# Fitting a nanobody to the helical face of RsbW

The surface this nanobody covers is mostly helical, with charged and polar side chains lying beside a hydrophobic patch and a neighboring loop. It belongs to the serine-protein kinase RsbW from Desulfovibrionaceae.

Target sequence: MDEVVVLRLSNQLPELDRLAEAVEAFGERHGFPRKTVYQLRLVLDELLTNVISYGFSDNKDHEIEVEIRLAGSQLQFRIEDDAAPFDPLRVDSPDLTTTVEDRAIGGLGIHLVRKLMDSVHYERRDDKNRLFLEKTIS

Starting nanobody: QLQLVESGGGLVQAGGSLRLSCTASGSSPVMGWFRQGPGKEREFVAVIDYFGDFTFYVDSVKGRFTISRDNAKNTLYLQMNSLKSEDTAVYYCAAMFTLSSRYPYWGKGTRVTVSS

A model of the two together, with the target as the first chain:
Amino acid sequence: MDEVVVLRLSNQLPELDRLAEAVEAFGERHGFPRKTVYQLRLVLDELLTNVISYGFSDNKDHEIEVEIRLAGSQLQFRIEDDAAPFDPLRVDSPDLTTTVEDRAIGGLGIHLVRKLMDSVHYERRDDKNRLFLEKTIS
Amino acid sequence: QLQLVESGGGLVQAGGSLRLSCTASGSSPVMGWFRQGPGKEREFVAVIDYFGDFTFYVDSVKGRFTISRDNAKNTLYLQMNSLKSEDTAVYYCAAMFTLSSRYPYWGKGTRVTVSS
Repeated sequence: MDEVVVLRLSNQLPELDRLAEAVEAFGERHGFPRKTVYQLRLVLDELLTNVISYGFSDNKDHEIEVEIRLAGSQLQFRIEDDAAPFDPLRVDSPDLTTTVEDRAIGGLGIHLVRKLMDSVHYERRDDKNRLFLEKTIS
Repeated sequence: QLQLVESGGGLVQAGGSLRLSCTASGSSPVMGWFRQGPGKEREFVAVIDYFGDFTFYVDSVKGRFTISRDNAKNTLYLQMNSLKSEDTAVYYCAAMFTLSSRYPYWGKGTRVTVSS
């Protein structure tokens, strides 16, 4: 059954729980394998953690929109934010020599996203970052 | 708070092998190994996601080290083969929500010394 769900999240890390709940519910409604749901959660958490932790500098309330669309066996996500322009697909080699005590492994997250999704596309439009992900559900 | 306890370190001759273990008090989506050699900054060694579909190694250990995990036991492993003197370090287990997360949970480390 085809379905579209749209979530509007604030730019706060606890909002990842709302996203996780929506992805779990979506996977349950459509009978996604447990591993698939886990992979989707990890990809989305990775991308959203980056936007929320590093994308906003003005201490104002911001909204991140996540669209989940299933058509047949093709799952699509659109992630949209009004943060500063940032194309995660232009990430170079991971920074593995930097002290990691107070930050993540730099640049490795997008490699995980590309590994787990079938396609990833970015555009900057109307002063918003838009990231599109696709995966065929078996 | 997630707690991490490493074990399996010790003294080994160059060319030898060791297997490190890290037992966690709960599950974590991403786990990894880091190391700190004498007089050096802590550096990345390897990382694995929950199902092992994504793994990544620093070039200096690729082909020699294998990361794995047993989720039923909340245990992370590092099989270290063909050890070299430059592998001498304190090895730390790390657990994190995502690769982009700040402030991983850290173990206290286990010492590996590779003698020539």

Residues are numbered sequentially along each chain, not by an antibody scheme. Each candidate is built on the running best, initially the starting nanobody, and compared with it. Nothing here is measured at the bench: structures and outcomes alike come from computation.

## 1. S100Y

S100Y brings a large predicted loss. The binder's serine hydrogen-bonds to target E46 through both backbone and side chain, and rests against target T49. With tyrosine, the model cannot place the nanobody reliably, which suggests that the ring is too bulky for this polar site.

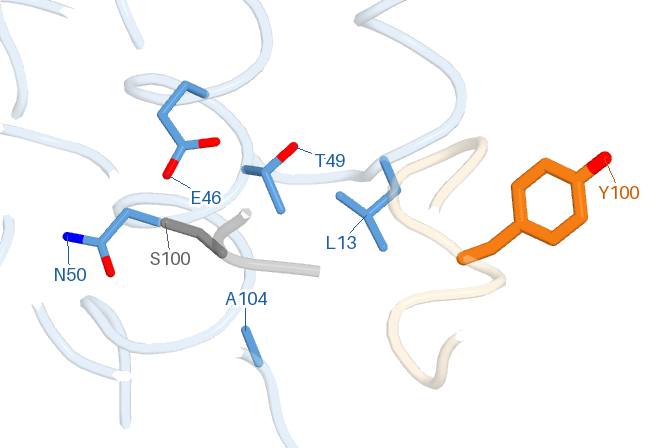
S100Y is overlaid on the earlier pose, with the old side chain gray, the new one orange, and target residues including E46, T49 and N50 blue. The close-ups each come from a single predicted structure, whose polar contacts are dashed; only those that persist from model to model count as bonds in the text.

## 2. D53E + Y103E

With D53E + Y103E, the modelled interface is essentially unchanged. The longer acid at binder position 53 keeps the salt bridge to target K35 and the hydrogen bond to target Q39. Binder Y103 touches target D102 while E103 finds no lasting partner, so that contact seems dispensable. Neither substitution is kept.

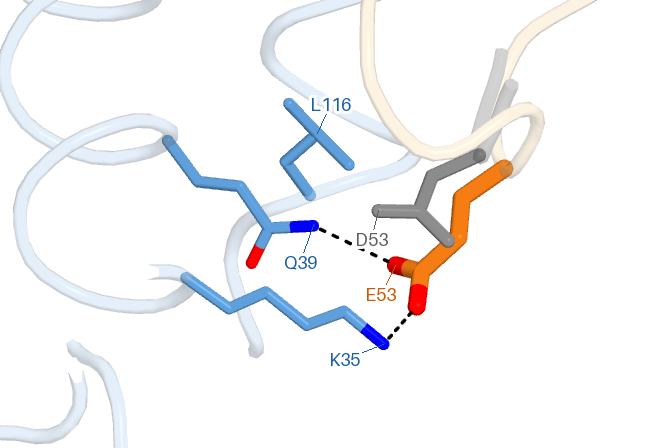
D53E is shown with target K35, Q39 and L116.

## 3. F97L

F97L is neither favored nor disfavored by the calculation, and is set aside. The phenylalanine lies against target D45, whereas leucine only grazes target L42. Neither greasy side chain complements a carboxylate, which may be why the exchange matters so little.

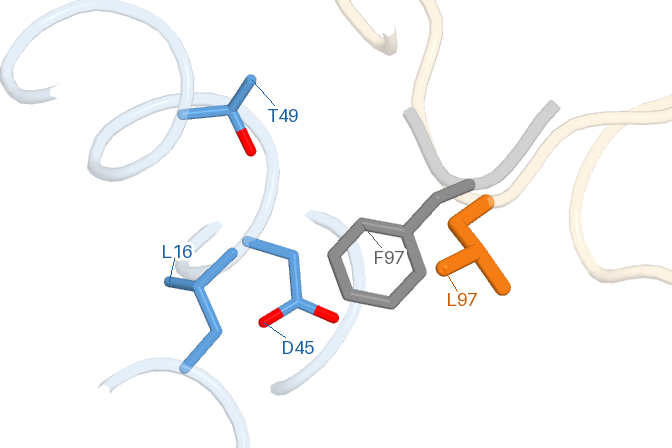
F97L appears beside target L16, D45 and T49.

## 4. Y50A + M96I

The modelled interaction gets weaker with Y50A + M96I. Alanine still touches target Y38, but offers much less surface than tyrosine. Binder I96 presses on target I105, which methionine hardly reaches, while binder F44 loses its contact there. Either substitution could be responsible.

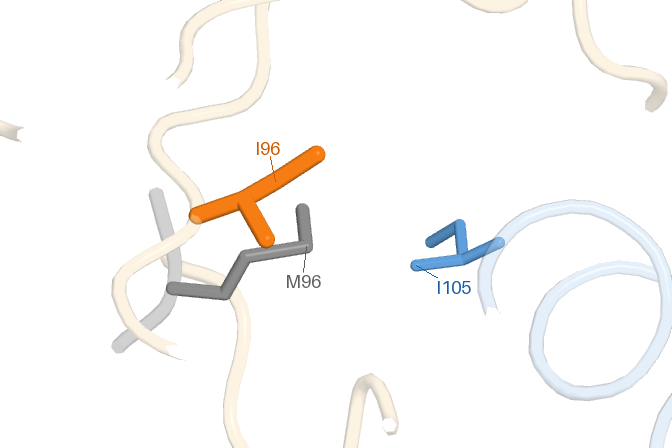
M96I is drawn with target I105.

## 5. Y50V

Y50V makes the nanobody far less likely to bind, by the model. The tyrosine sits against target Y38, and with valine no dependable bound arrangement emerges. A short, branched side chain is probably a poor replacement for an aromatic contact. Size cannot be the whole story, since the candidate carrying the smaller alanine suffers less.

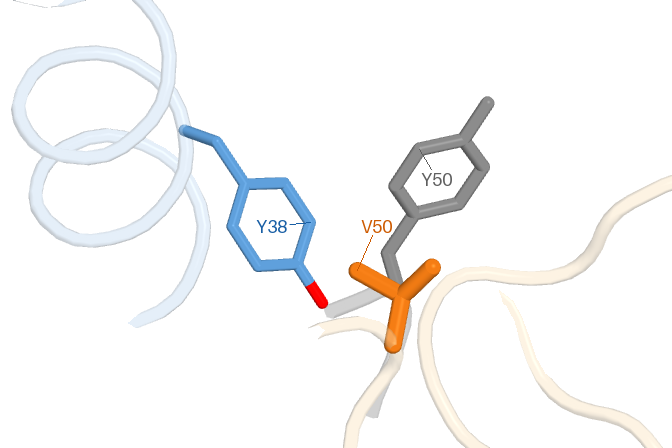
Y50V is shown next to target Y38.

## 6. S101K + Y103F

S101K + Y103F is disfavored by the calculation. Binder S101 has a backbone-to-backbone hydrogen bond with target A104, whereas lysine bonds to target S53. The binder's ring at position 103 moves from target D102 to I105. The nanobody as a whole shifts, and its F44 and F56 both leave target L96, a plausible source of the loss.

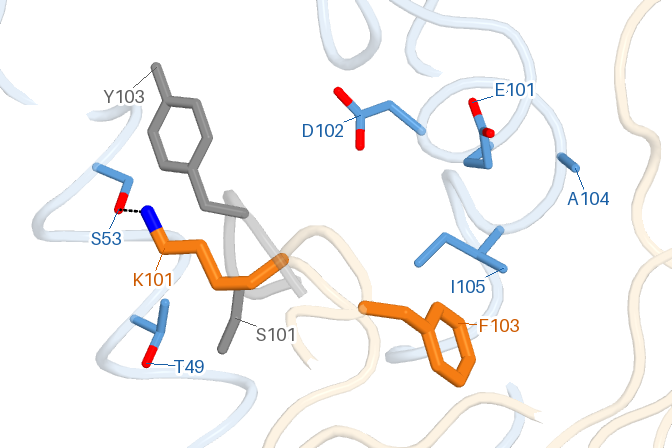
S101K + Y103F is seen among target residues including S53, D102, A104 and I105.

## 7. Y50L + D53N

Under Y50L + D53N, the modelled interface deteriorates sharply. The pair removes both the ring that meets target Y38 and the charge that pairs with target K35. The resulting complex is too uncertain to read new contacts from, though the earlier valine result makes binder position 50 a likely contributor.

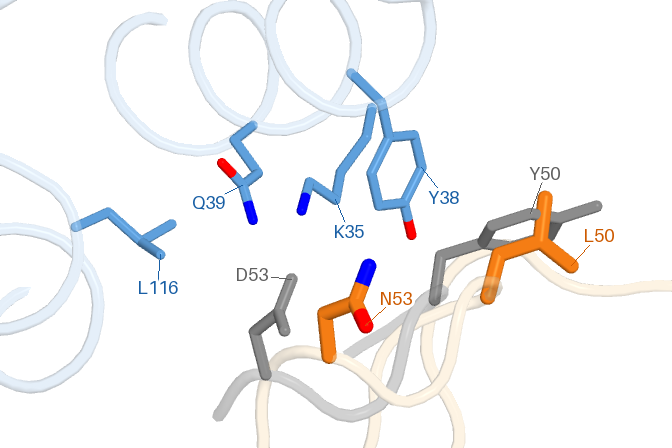
Y50L + D53N is shown with target K35, Y38, Q39 and L116.

## 8. M96Q + Y103E

M96Q + Y103E gives a predicted loss. Binder E103 only brushes target D102, where tyrosine makes fuller contact. Binder Q96 settles against target I105 and binder F44 loses it, just as with isoleucine. Since Y103E also appears in a neutral candidate, suspicion falls on replacing the methionine, although no candidate isolates that change.

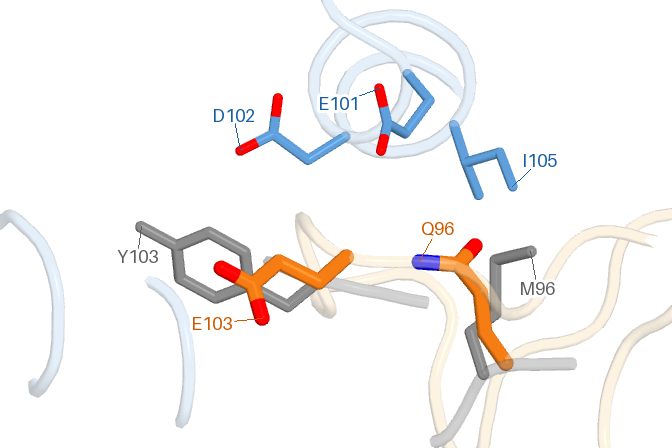
M96Q + Y103E appears with target E101, D102 and I105.

## 9. Y50R + S100P

Y50R + S100P is strongly disfavored by the calculation, which finds no trustworthy placement for the nanobody. Arginine replaces the aromatic partner of target Y38. Proline has neither the backbone NH nor the hydroxyl that serine can offer target E46. Either change might be enough to explain the result.

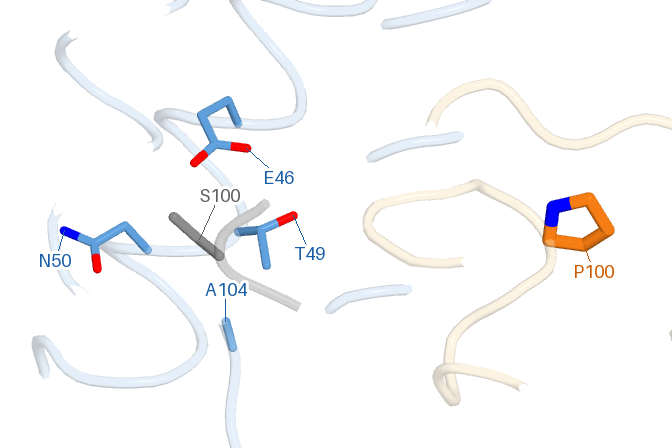
S100P is overlaid on the earlier pose near target E46, T49, N50 and A104.

## 10. R102K

R102K yields a predicted gain and becomes the running best. Arginine both leans on target Y54 and hydrogen-bonds to it, while lysine keeps only the packing. A salt bridge between binder R42 and target E101 also disappears. These contacts do not explain the improvement.

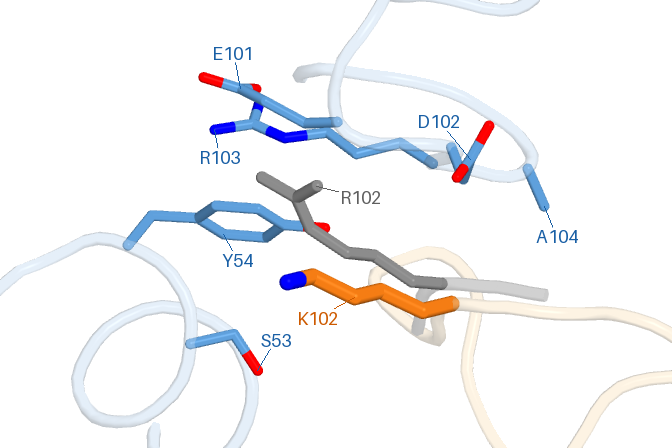
R102K is drawn with target residues including S53, Y54, E101 and D102.

## 11. F51Y + F97R

With F51Y + F97R, the modelled interface improves, and both substitutions are carried forward. Binder Y51 lies against target K35 and Y38, as phenylalanine does. Where binder F97 merely touches target D45, arginine forms salt bridges with target D17 and D45 and rests on L16. Matching this acidic patch is the likelier source of the gain, despite the nearby positive charge of target R41, but neither substitution is tested alone.

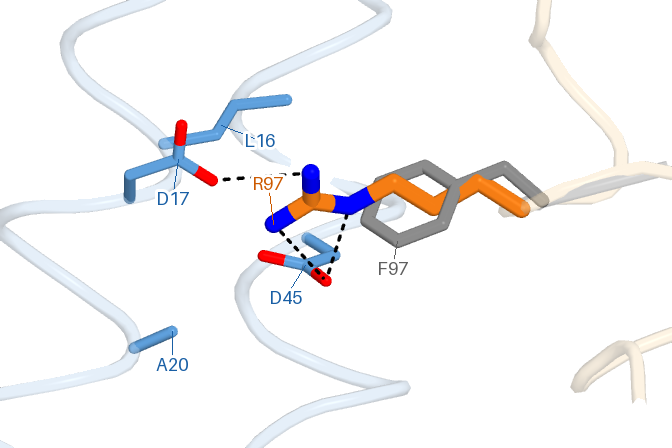
F97R is shown with target L16, D17, A20 and D45.

## 12. F56I

F56I weakens the modelled interaction. Phenylalanine spans target P94, L96 and L108, while isoleucine reaches only L108. Hydrophobic character alone seems insufficient here, probably because it takes the ring's length to bridge the target's loop and helix.

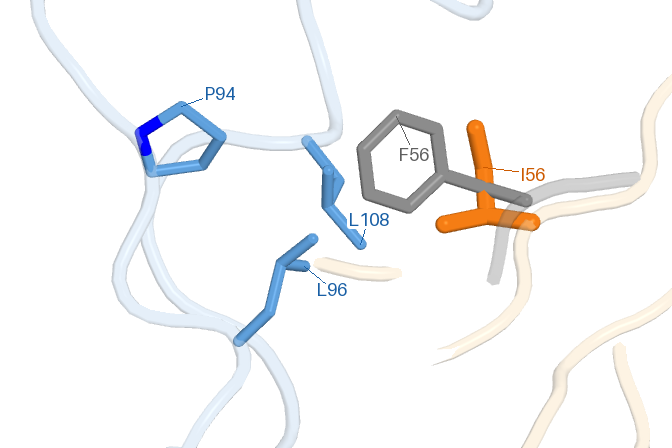
F56I appears beside target P94, L96 and L108.

## 13. V47W

V47W leaves the nanobody less likely to bind, by the model. Valine touches target I105, whereas tryptophan extends to target L112. Some new contacts form elsewhere, but binder F44 loses target I105 and binder D53 loses its hydrogen bond to target Q39. The large indole may be displacing its neighbors.

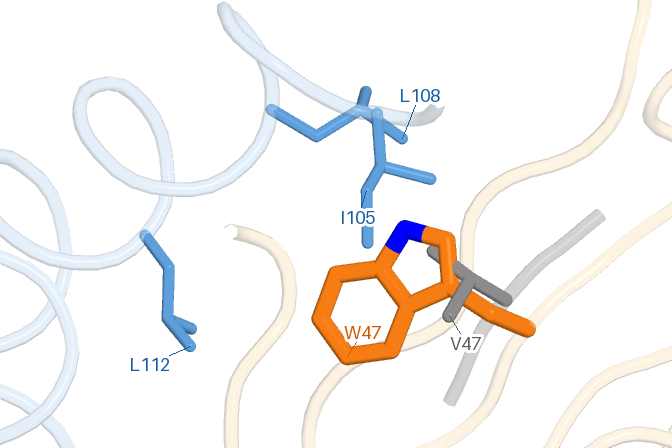
V47W is drawn with target I105, L108 and L112.

## 14. Y51I + F56Q

For Y51I + F56Q, the predicted loss is large. Binder I51 retains the tyrosine's partners, target K35 and Y38. Binder Q56 keeps target L108 and hydrogen-bonds to H111, but gives up P94 and L96. Binder F44 and V58 also lose target L96. Releasing this loop is a plausible cause, echoing F56I, though Y51I may contribute.

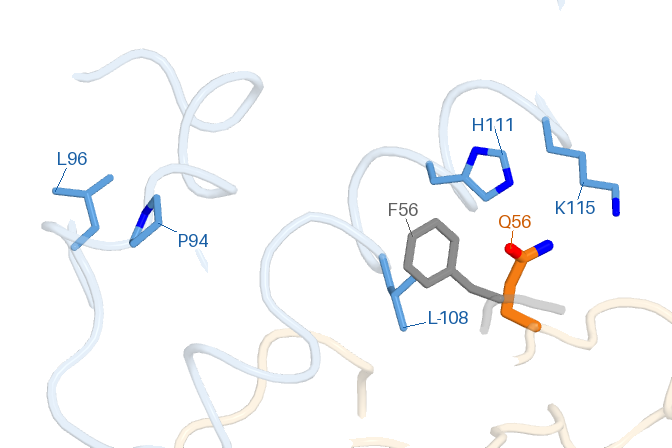
F56Q is shown among target P94, L96, L108, H111 and K115.

## 15. D53T + P104Y

D53T + P104Y strengthens the modelled interaction, and both join the running best. Threonine gives up the salt bridge to target K35, keeps the hydrogen bond to Q39, and adds packing against K115 and L116. Its hydroxyl and methyl groups seem suited to this partly polar, partly greasy site. Binder Y104 meets target I105, where proline meets A104. The credit cannot be divided between them.

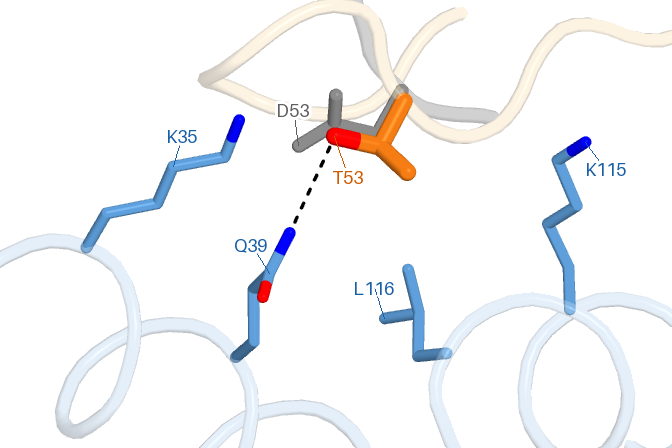
D53T appears with target K35, Q39, K115 and L116.

## 16. F54L + R97K

With F54L + R97K, the modelled interaction gets much weaker. Binder F54 covers target H111, L112 and K115, but leucine holds only L112. Lysine preserves the salt bridge to target D17 while losing the arginine's links to D45 and L16. Both substitutions look conservative, yet each sacrifices reach, and either may drive the loss.

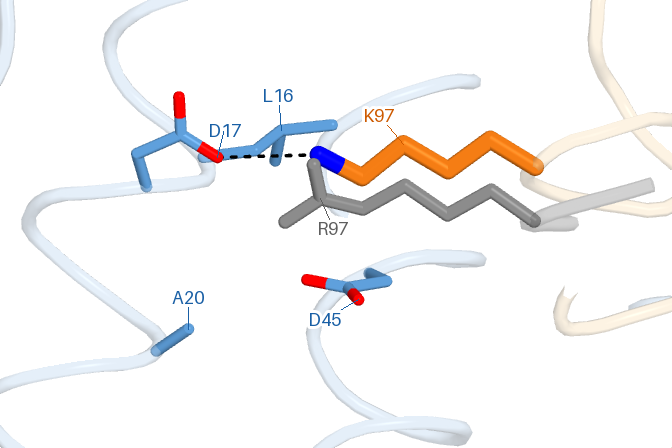
R97K is shown with target L16, D17, A20 and D45.

## The resulting design

The overall best is candidate 15, which carries F51Y + D53T + F97R + R102K + P104Y. The calculation favors it by a wide margin over the start and predicts its interface with confidence.

Final sequence: QLQLVESGGGLVQAGGSLRLSCTASGSSPVMGWFRQGPGKEREFVAVIDYYGTFTFYVDSVKGRFTISRDNAKNTLYLQMNSLKSEDTAVYYCAAMRTLSSKYYYWGKGTRVTVSS

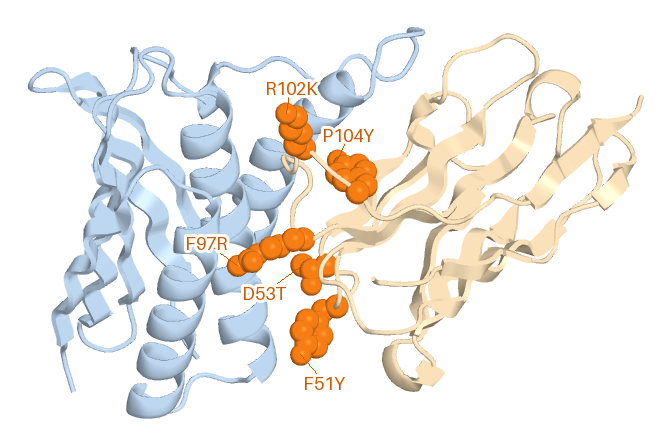
The final complex shows the target in pale blue and the binder in pale orange, with side chains that differ from the start as orange spheres.

## What this target wants

The predictions favor broad aromatic side chains at the binder's main packing positions: Y50 against target Y38, F56 across target P94, L96 and L108, and probably F54 over target H111, L112 and K115. Binder L99, never varied, also sits against target L108 and L112.

At the polar sites, they favor a small hydrogen-bond donor, binder S100, facing target E46. Paired substitutions point more tentatively to arginine at binder position 97, linking target D17 and D45, and to threonine at 53, beside target Q39. Lysine is preferred to arginine at binder position 102, for reasons the contacts leave open.

By the model, the changes to avoid in the binder are large rings at 47 or 100, loss of the rings at 50 or 56, and probably replacement of M96 or anything that pulls the nanobody off target L96.